# Fitting a minibinder to a restriction-modification specificity protein

The surface this binder covers runs along the target's C-terminal helix and onto a neighboring patch of shorter helices and loops, rich in aromatic side chains. The target is a type I restriction modification DNA specificity domain-containing protein from Eubacteriales, possibly just one domain of it. The binder has 66 residues and lays two helices against it. All structures and binding effects here are computed, not measured.

Target sequence: MADGKLHCLDDQLSFELPEGWEWCNLSMIGTTNIGLTYRPTDITANGIMVLRSCNIVNDQIDLNDLVRVETTIRENQFAQENDILICARNGSRALVGKCALIPSLGEPASFGAFMAIYRTEYFSYIVHYLRSTFFRSVFNDGNSTTINQLTQDMLKRAIVPFPPLAEQHRIVAAIEAALYELNRIEKSLS

Starting binder: QIEKAAEELIKLLEKLIKEFGKNNFAFHLYFHDIYKEIQKMKKGVKKKKSKDEVEEEEDEEIEIFQ

Predicted complex (target, then binder):
């Protein structure tokens, strides 16, 4: 997983990892791509959908406000099921970093220039990590300067506390069980 | 259903606290914020949305050129 320099990364971190966990970075376990640039004249009713920041609502993909384009789209600018869609740039700094897993959409989709995707076989675990306050603290590092852009380089270098696969499954199951019950409570209160 | 879901969530969080402890790394990463939110709900205190709650889109509508 990590090369021989992971030991040096551990020296820079504020947490001790549990036995069996390793620090790695996102580029070691997946790939990231920047989204599609298009012109207003490319927008058309019958085009390919383009996922944007407004299509992430409450940590889920929301298709109520879609843009569709007809233009050249490179192979790596198509989203796939289980890609993690990330808001990489937004004038509202609190929205940078919001993300959602892309479900089966039933049709091709691209994503906008201010979005990124992260593609990994560990998407169930990683999507929850990207939502954590620990992930955000890594990029803000206490400097008080909140970023309004997550660059491709920042994503590739982002460190991840990476457990063994069995532990990933246990953590994901627990998170999703808690979120399921929390969502039921929140719906009841509204 | 509402009371049932709340009871299940409380039971789950209490189990996780017991298994991971409040200082356990996994609990701090993933469950601490949920735990705090439930504790706020039990006290009847609802934090207003922060002043940093922001527009979904910035006024500089996405630059789509080039």

Each candidate adds substitutions to the parent, the best design so far, and is compared with it.

## The hydrophobic face and the binder's tail

What happens with L9M + L29M, one in each binder helix? Predicted affinity is about the same, and the parent stays. The original leucines cover separate patches: L9 rests on target A178, E181, L182 and I185, and L29 on target F134 and P161. Methionine is similarly greasy but more flexible. This candidate's placement is too uncertain to say what either methionine touches.

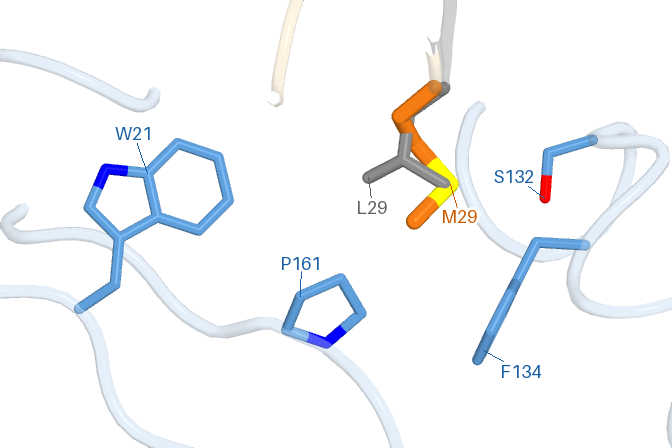
L29M near target W21, S132, F134 and P161, with the old side chain gray, the new one orange and target residues blue. The close-ups each come from a single predicted structure, whose polar contacts are dashed; the text follows the consensus of the predictions, so the two can differ.

How does E58Y, in the binder's tail, fare? The predicted effect is neutral, so it is not adopted. Neither side chain keeps a hold on the target. The binder shifts, with its E57 pairing with target K98 and its E60 reaching target G91 and F114, but these contacts bring no evident advantage.

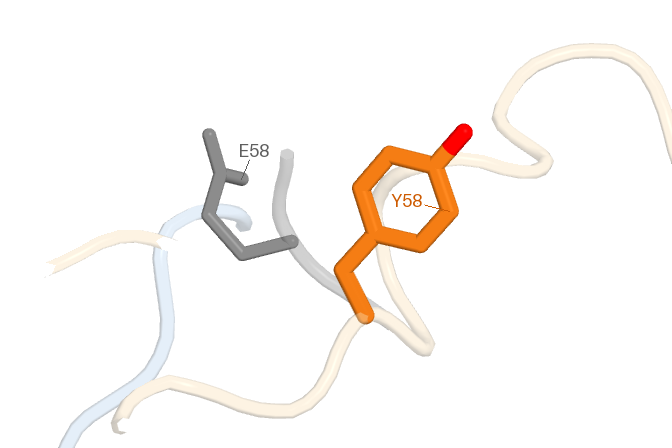
E58Y, with the old binder laid onto the new pose and no target residue near enough to draw.

## Along the target's C-terminal helix

What does E37Y do in the binder's second helix? Predicted affinity increases, and this candidate becomes the parent. The glutamate has no lasting partner, whereas the tyrosine lies against target L182. Covering that leucine with a ring plausibly extends the hydrophobic interface. The pose also moves, bringing binder F31 onto target A178 and taking binder L29 off target P161.

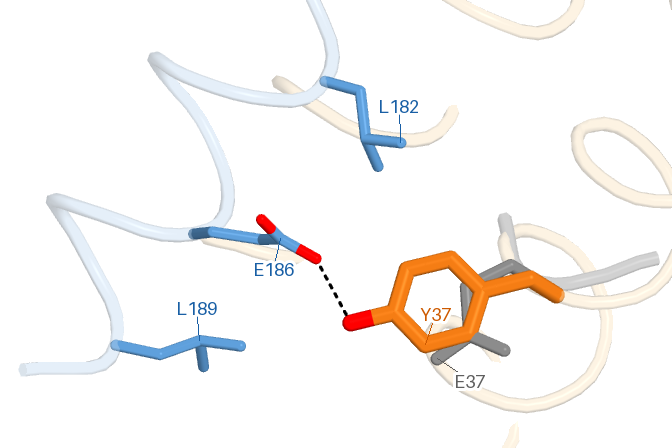
E37Y beside target L182, E186 and L189.

And E8R, in the first helix? It is computed to be favorable and is carried forward. Where the glutamate made no stable contact, arginine lies along target E181 and forms a salt bridge with it. That pairing seems to outweigh the nearby positive charge of target R184 and a few hydrophobic contacts lost as the binder shifts.

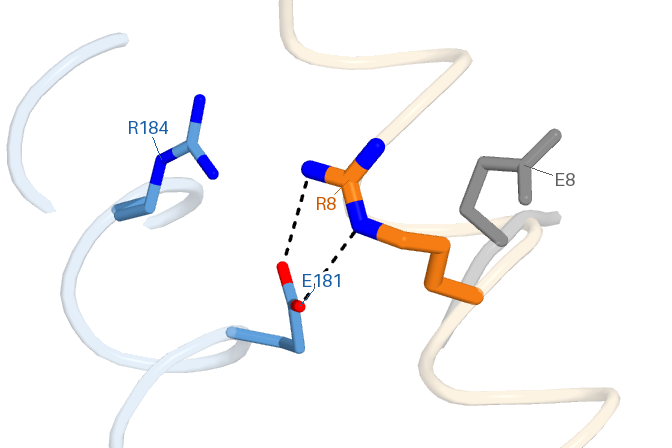
E8R with target E181 and R184.

What comes of F20Y + V45I? Predicted affinity is higher, and both join the parent. Binder F20 leans on target I171, while tyrosine uses its added hydroxyl to hydrogen bond with target E167. Position 45 stays clear of the target either way. The new bond is the likelier explanation, though neither substitution is tested alone.

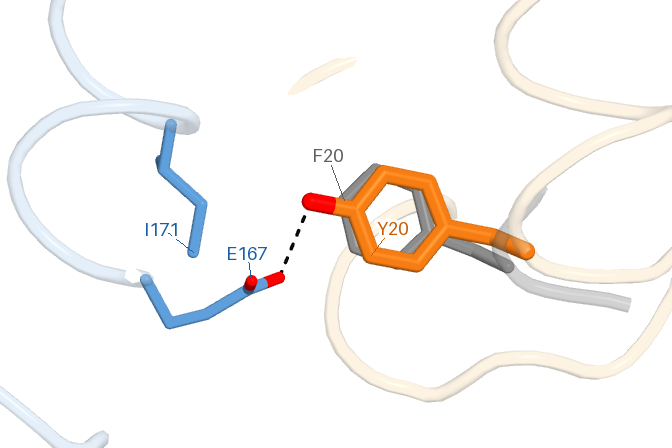
F20Y with target E167 and I171.

## The aromatic patch and the ends of the helices

How does the second helix take L29V? The predicted effect is negative, so leucine stays. Leucine touches target F134, and valine touches both F134 and Y129, so the contacts do not explain the decline. Valine is shorter and branches next to the backbone, which may fill the space less well and is generally less comfortable in a helix.

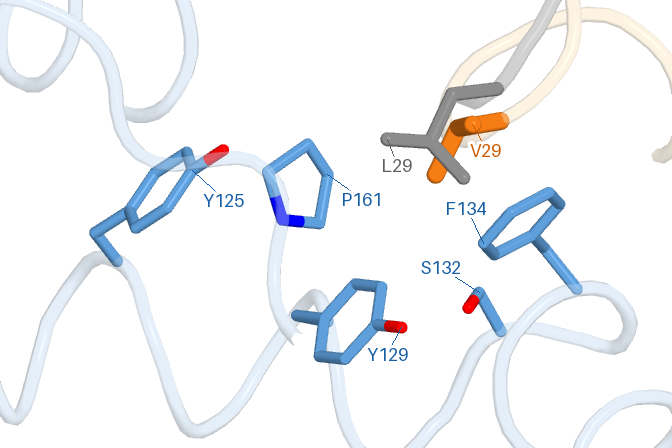
L29V among target Y125, Y129, S132, F134 and P161.

What about A6D + R8K + K49S + I62V? Predicted affinity decreases, and the parent is unchanged. Binder K8 reaches target I185 but lacks arginine's salt bridge to E181, while remaining near the like-charged R184. D6 gives up alanine's faint contact with I185, and positions 49 and 62 remain off the target. As the pose shifts, binder I2 and A5 lose contact with target L189 and I185, respectively. A loosened first helix may be the problem, but no single substitution can be blamed.

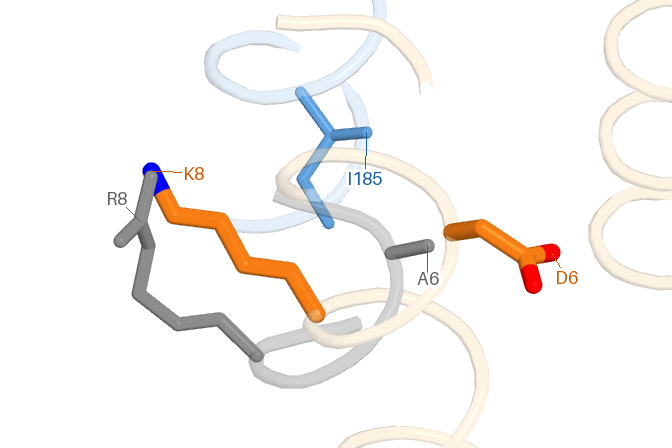
R8K and A6D near target I185, with the old binder laid onto the new pose.

Where does I2V + A5Y + N24H + M41L lead? The set is computed to be favorable and becomes the parent. Binder Y5 spans target R184 and I185, where alanine reached only I185, and H24 settles on target P18, which asparagine only grazed. V2 keeps the contacts with target S188 and L189, while L41 keeps L189 but lets go of I185. Broader coverage by the rings may help, although the credit belongs to the group. Binder R8 loses its salt bridge, so that bond appears dispensable here.

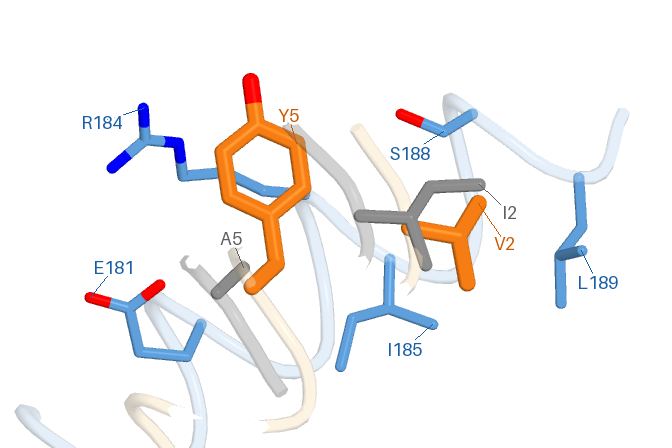
I2V and A5Y beside target E181, R184, I185, S188 and L189.

What is the effect of F25P, at the start of the second helix? Predicted affinity increases, and the proline is retained. Phenylalanine touches target F15, L17, P18, W21 and P161, and proline keeps only F15, P18 and W21. Meanwhile, binder H24 gains target W21 and binder F31 regains A178. Proline suits a helix's first turn, and its compact ring may let its neighbors sit closer.

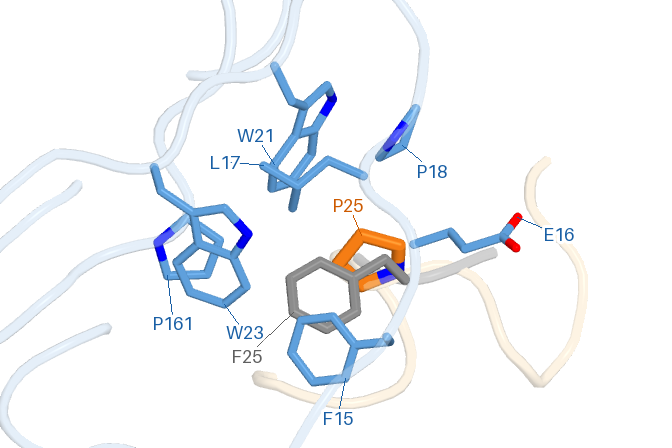
F25P against the target's F15, P18 and W21, with L17 and P161 nearby.

## Within and between the binder's helices

What follows from L13A, in the first helix? Predicted affinity falls sharply, and the parent stands. Neither residue has a consistent target contact, yet the second helix changes: binder H28, F31 and L41 lose target F15, A178 and L189, respectively, while binder I34 gains A178. Leucine may brace the two helices together, a job alanine would be too small for.

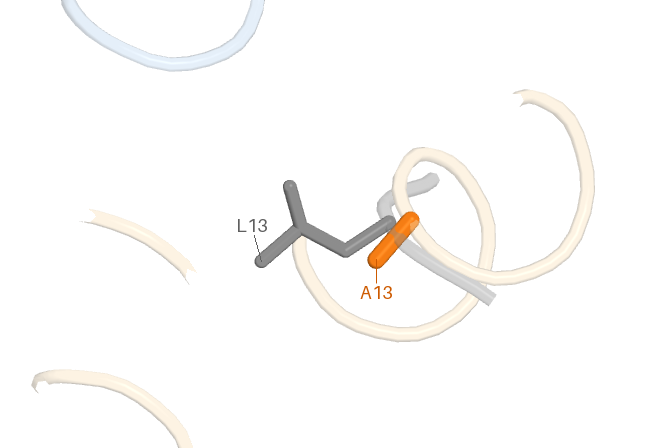
L13A, with no target residue close enough to be shown.

How does L9Y + Y20D + H28L + D33Y compare? It is computed to be strongly unfavorable and is dropped. In the parent, L9 sits on target A178 and L182, H28 touches F15, and Y20 and D33 hydrogen bond to E167 and T133. The candidate has no reliable pose, so any cause is conjecture: tyrosine might crowd position 9, or D20 might repel target E167.

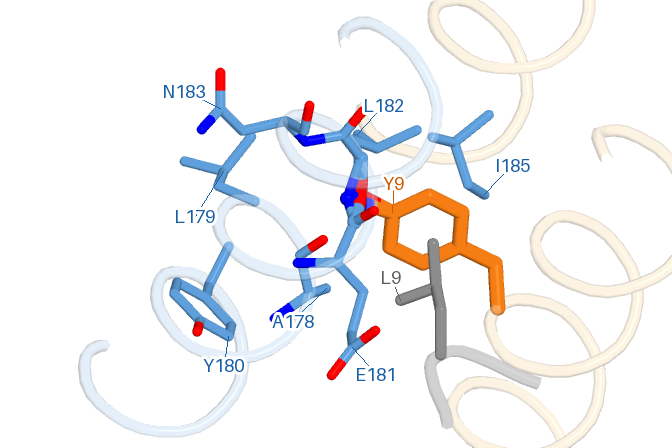
L9Y near target A178, E181, L182 and I185.

What changes with H28Y + Y30F? Predicted affinity holds about level, and the parent remains. Binder Y28 touches target F15 just as histidine does. F30 loses the hydrogen bond to target Y125 but still nestles among Y125, H128, Y129, I171 and I175. The ring appears to matter more than its hydroxyl, unless Y28 masks a cost.

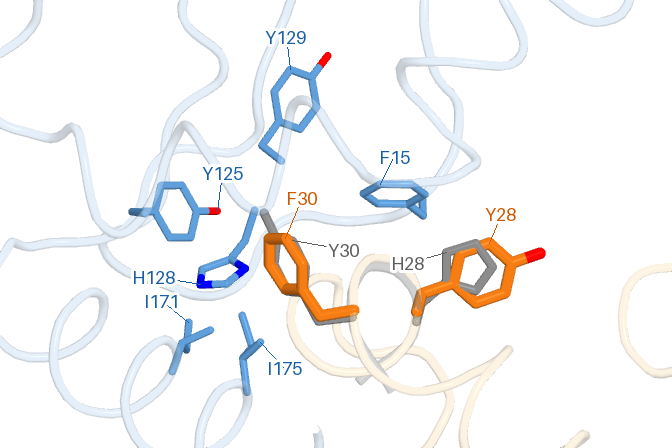
Y30F and H28Y with target F15, Y125, H128, Y129, I171 and I175.

What does V2L + Y5F + L29V + K48L bring? The predicted effect is strongly negative, and none is kept. Binder F5 loses tyrosine's hydrogen bond to target R184 and its contact with R184 and I185. L2 loses target L189, and V29 loses F15. The pose shifts, pulling binder R8 off E181 and L9 off A178. New contacts from L48 to target L189, and from binder L13 to A178, E181 and L182, evidently cannot compensate for the first helix's rearrangement.

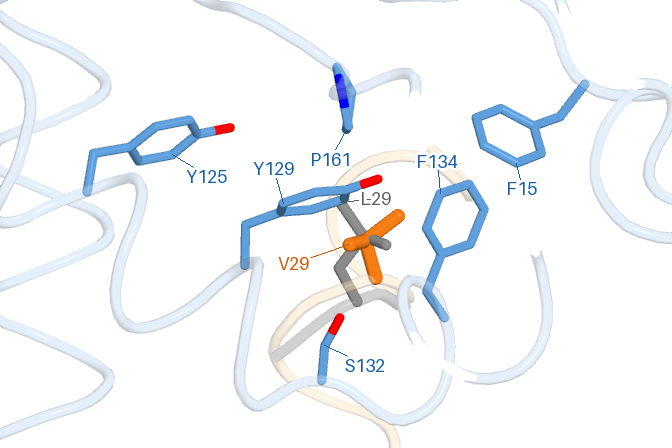
L29V with target F15, Y125, Y129, S132, F134 and P161.

What about pairing L29V + Y30F? Predicted affinity is much lower, so the parent is retained. V29 loses target F15, and F30 loses the bond to Y125. Binder A26, F31 and L41 also lose contacts, though P25 and D33 gain some. Since L29V alone is computed to be unfavorable on an earlier parent, valine is the stronger suspect, with the missing hydroxyl possibly compounding the damage.

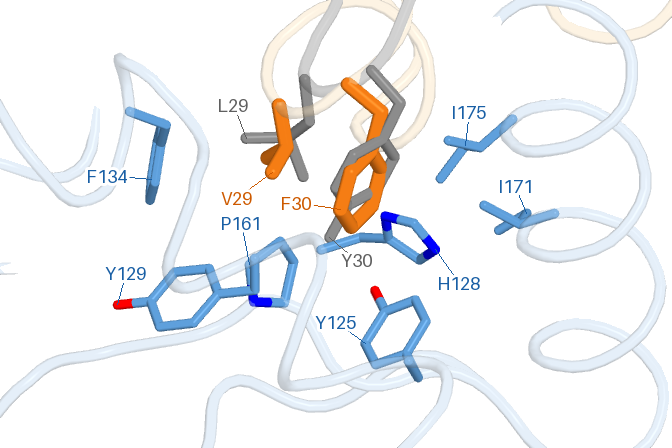
Y30F and L29V among target Y125, H128, Y129, F134, P161, I171 and I175.

And Y20P, near the end of the first helix? Predicted affinity decreases greatly, and tyrosine stays. Proline loses all contact with target E167, including the hydrogen bond. The binder shifts, its D33 gaining contact with target T133 while its Y5 and R8 leave R184 and E181. Proline cannot donate a backbone hydrogen bond, so it may also distort this end of the helix.

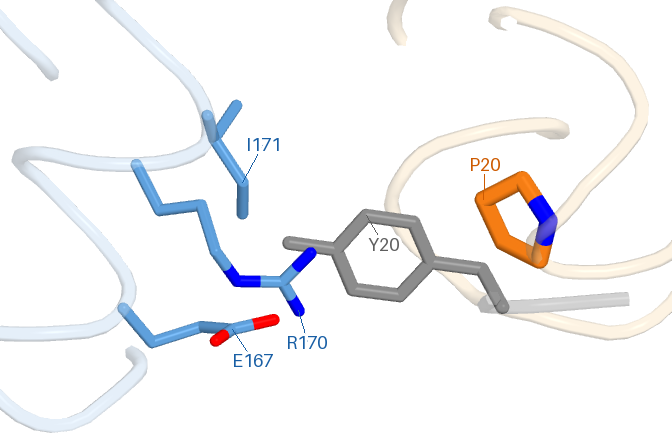
Y20P near target E167, R170 and I171.

## The whole interface

The best design is the parent that emerges from F25P, carrying I2V + A5Y + E8R + F20Y + N24H + F25P + E37Y + M41L + V45I. Its predicted affinity is far higher than the starting binder's, and its interface is modelled with confidence.

Final binder: QVEKYAERLIKLLEKLIKEYGKNHPAFHLYFHDIYKYIQKLKKGIKKKKSKDEVEEEEDEEIEIFQ

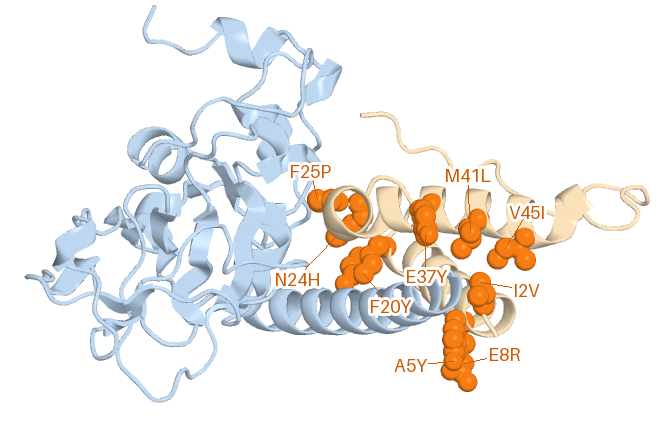
The final complex, with the target pale blue, the binder pale orange and side chains that differ from the start as orange spheres.

The predictions favor a hydrophobic stripe, with binder L9, L12, L16, F31 and L41 covering the target's helix from A174 to L189. Around it, they favor tyrosines that combine surface coverage with a hydrogen bond: binder Y5 to target R184, Y20 to E167, and Y37, which rests on L182, to E186. Arginine is preferred over glutamate at binder position 8, beside target E181.

At the aromatic patch, they favor compact P25 with H24 beside target P18 and W21, leucine at 29 against F134, and an aromatic ring at 30 among Y125, H128 and Y129. They argue against valine at 29, proline at 20, and trimming L13 to alanine, even though that leucine does not itself touch the target.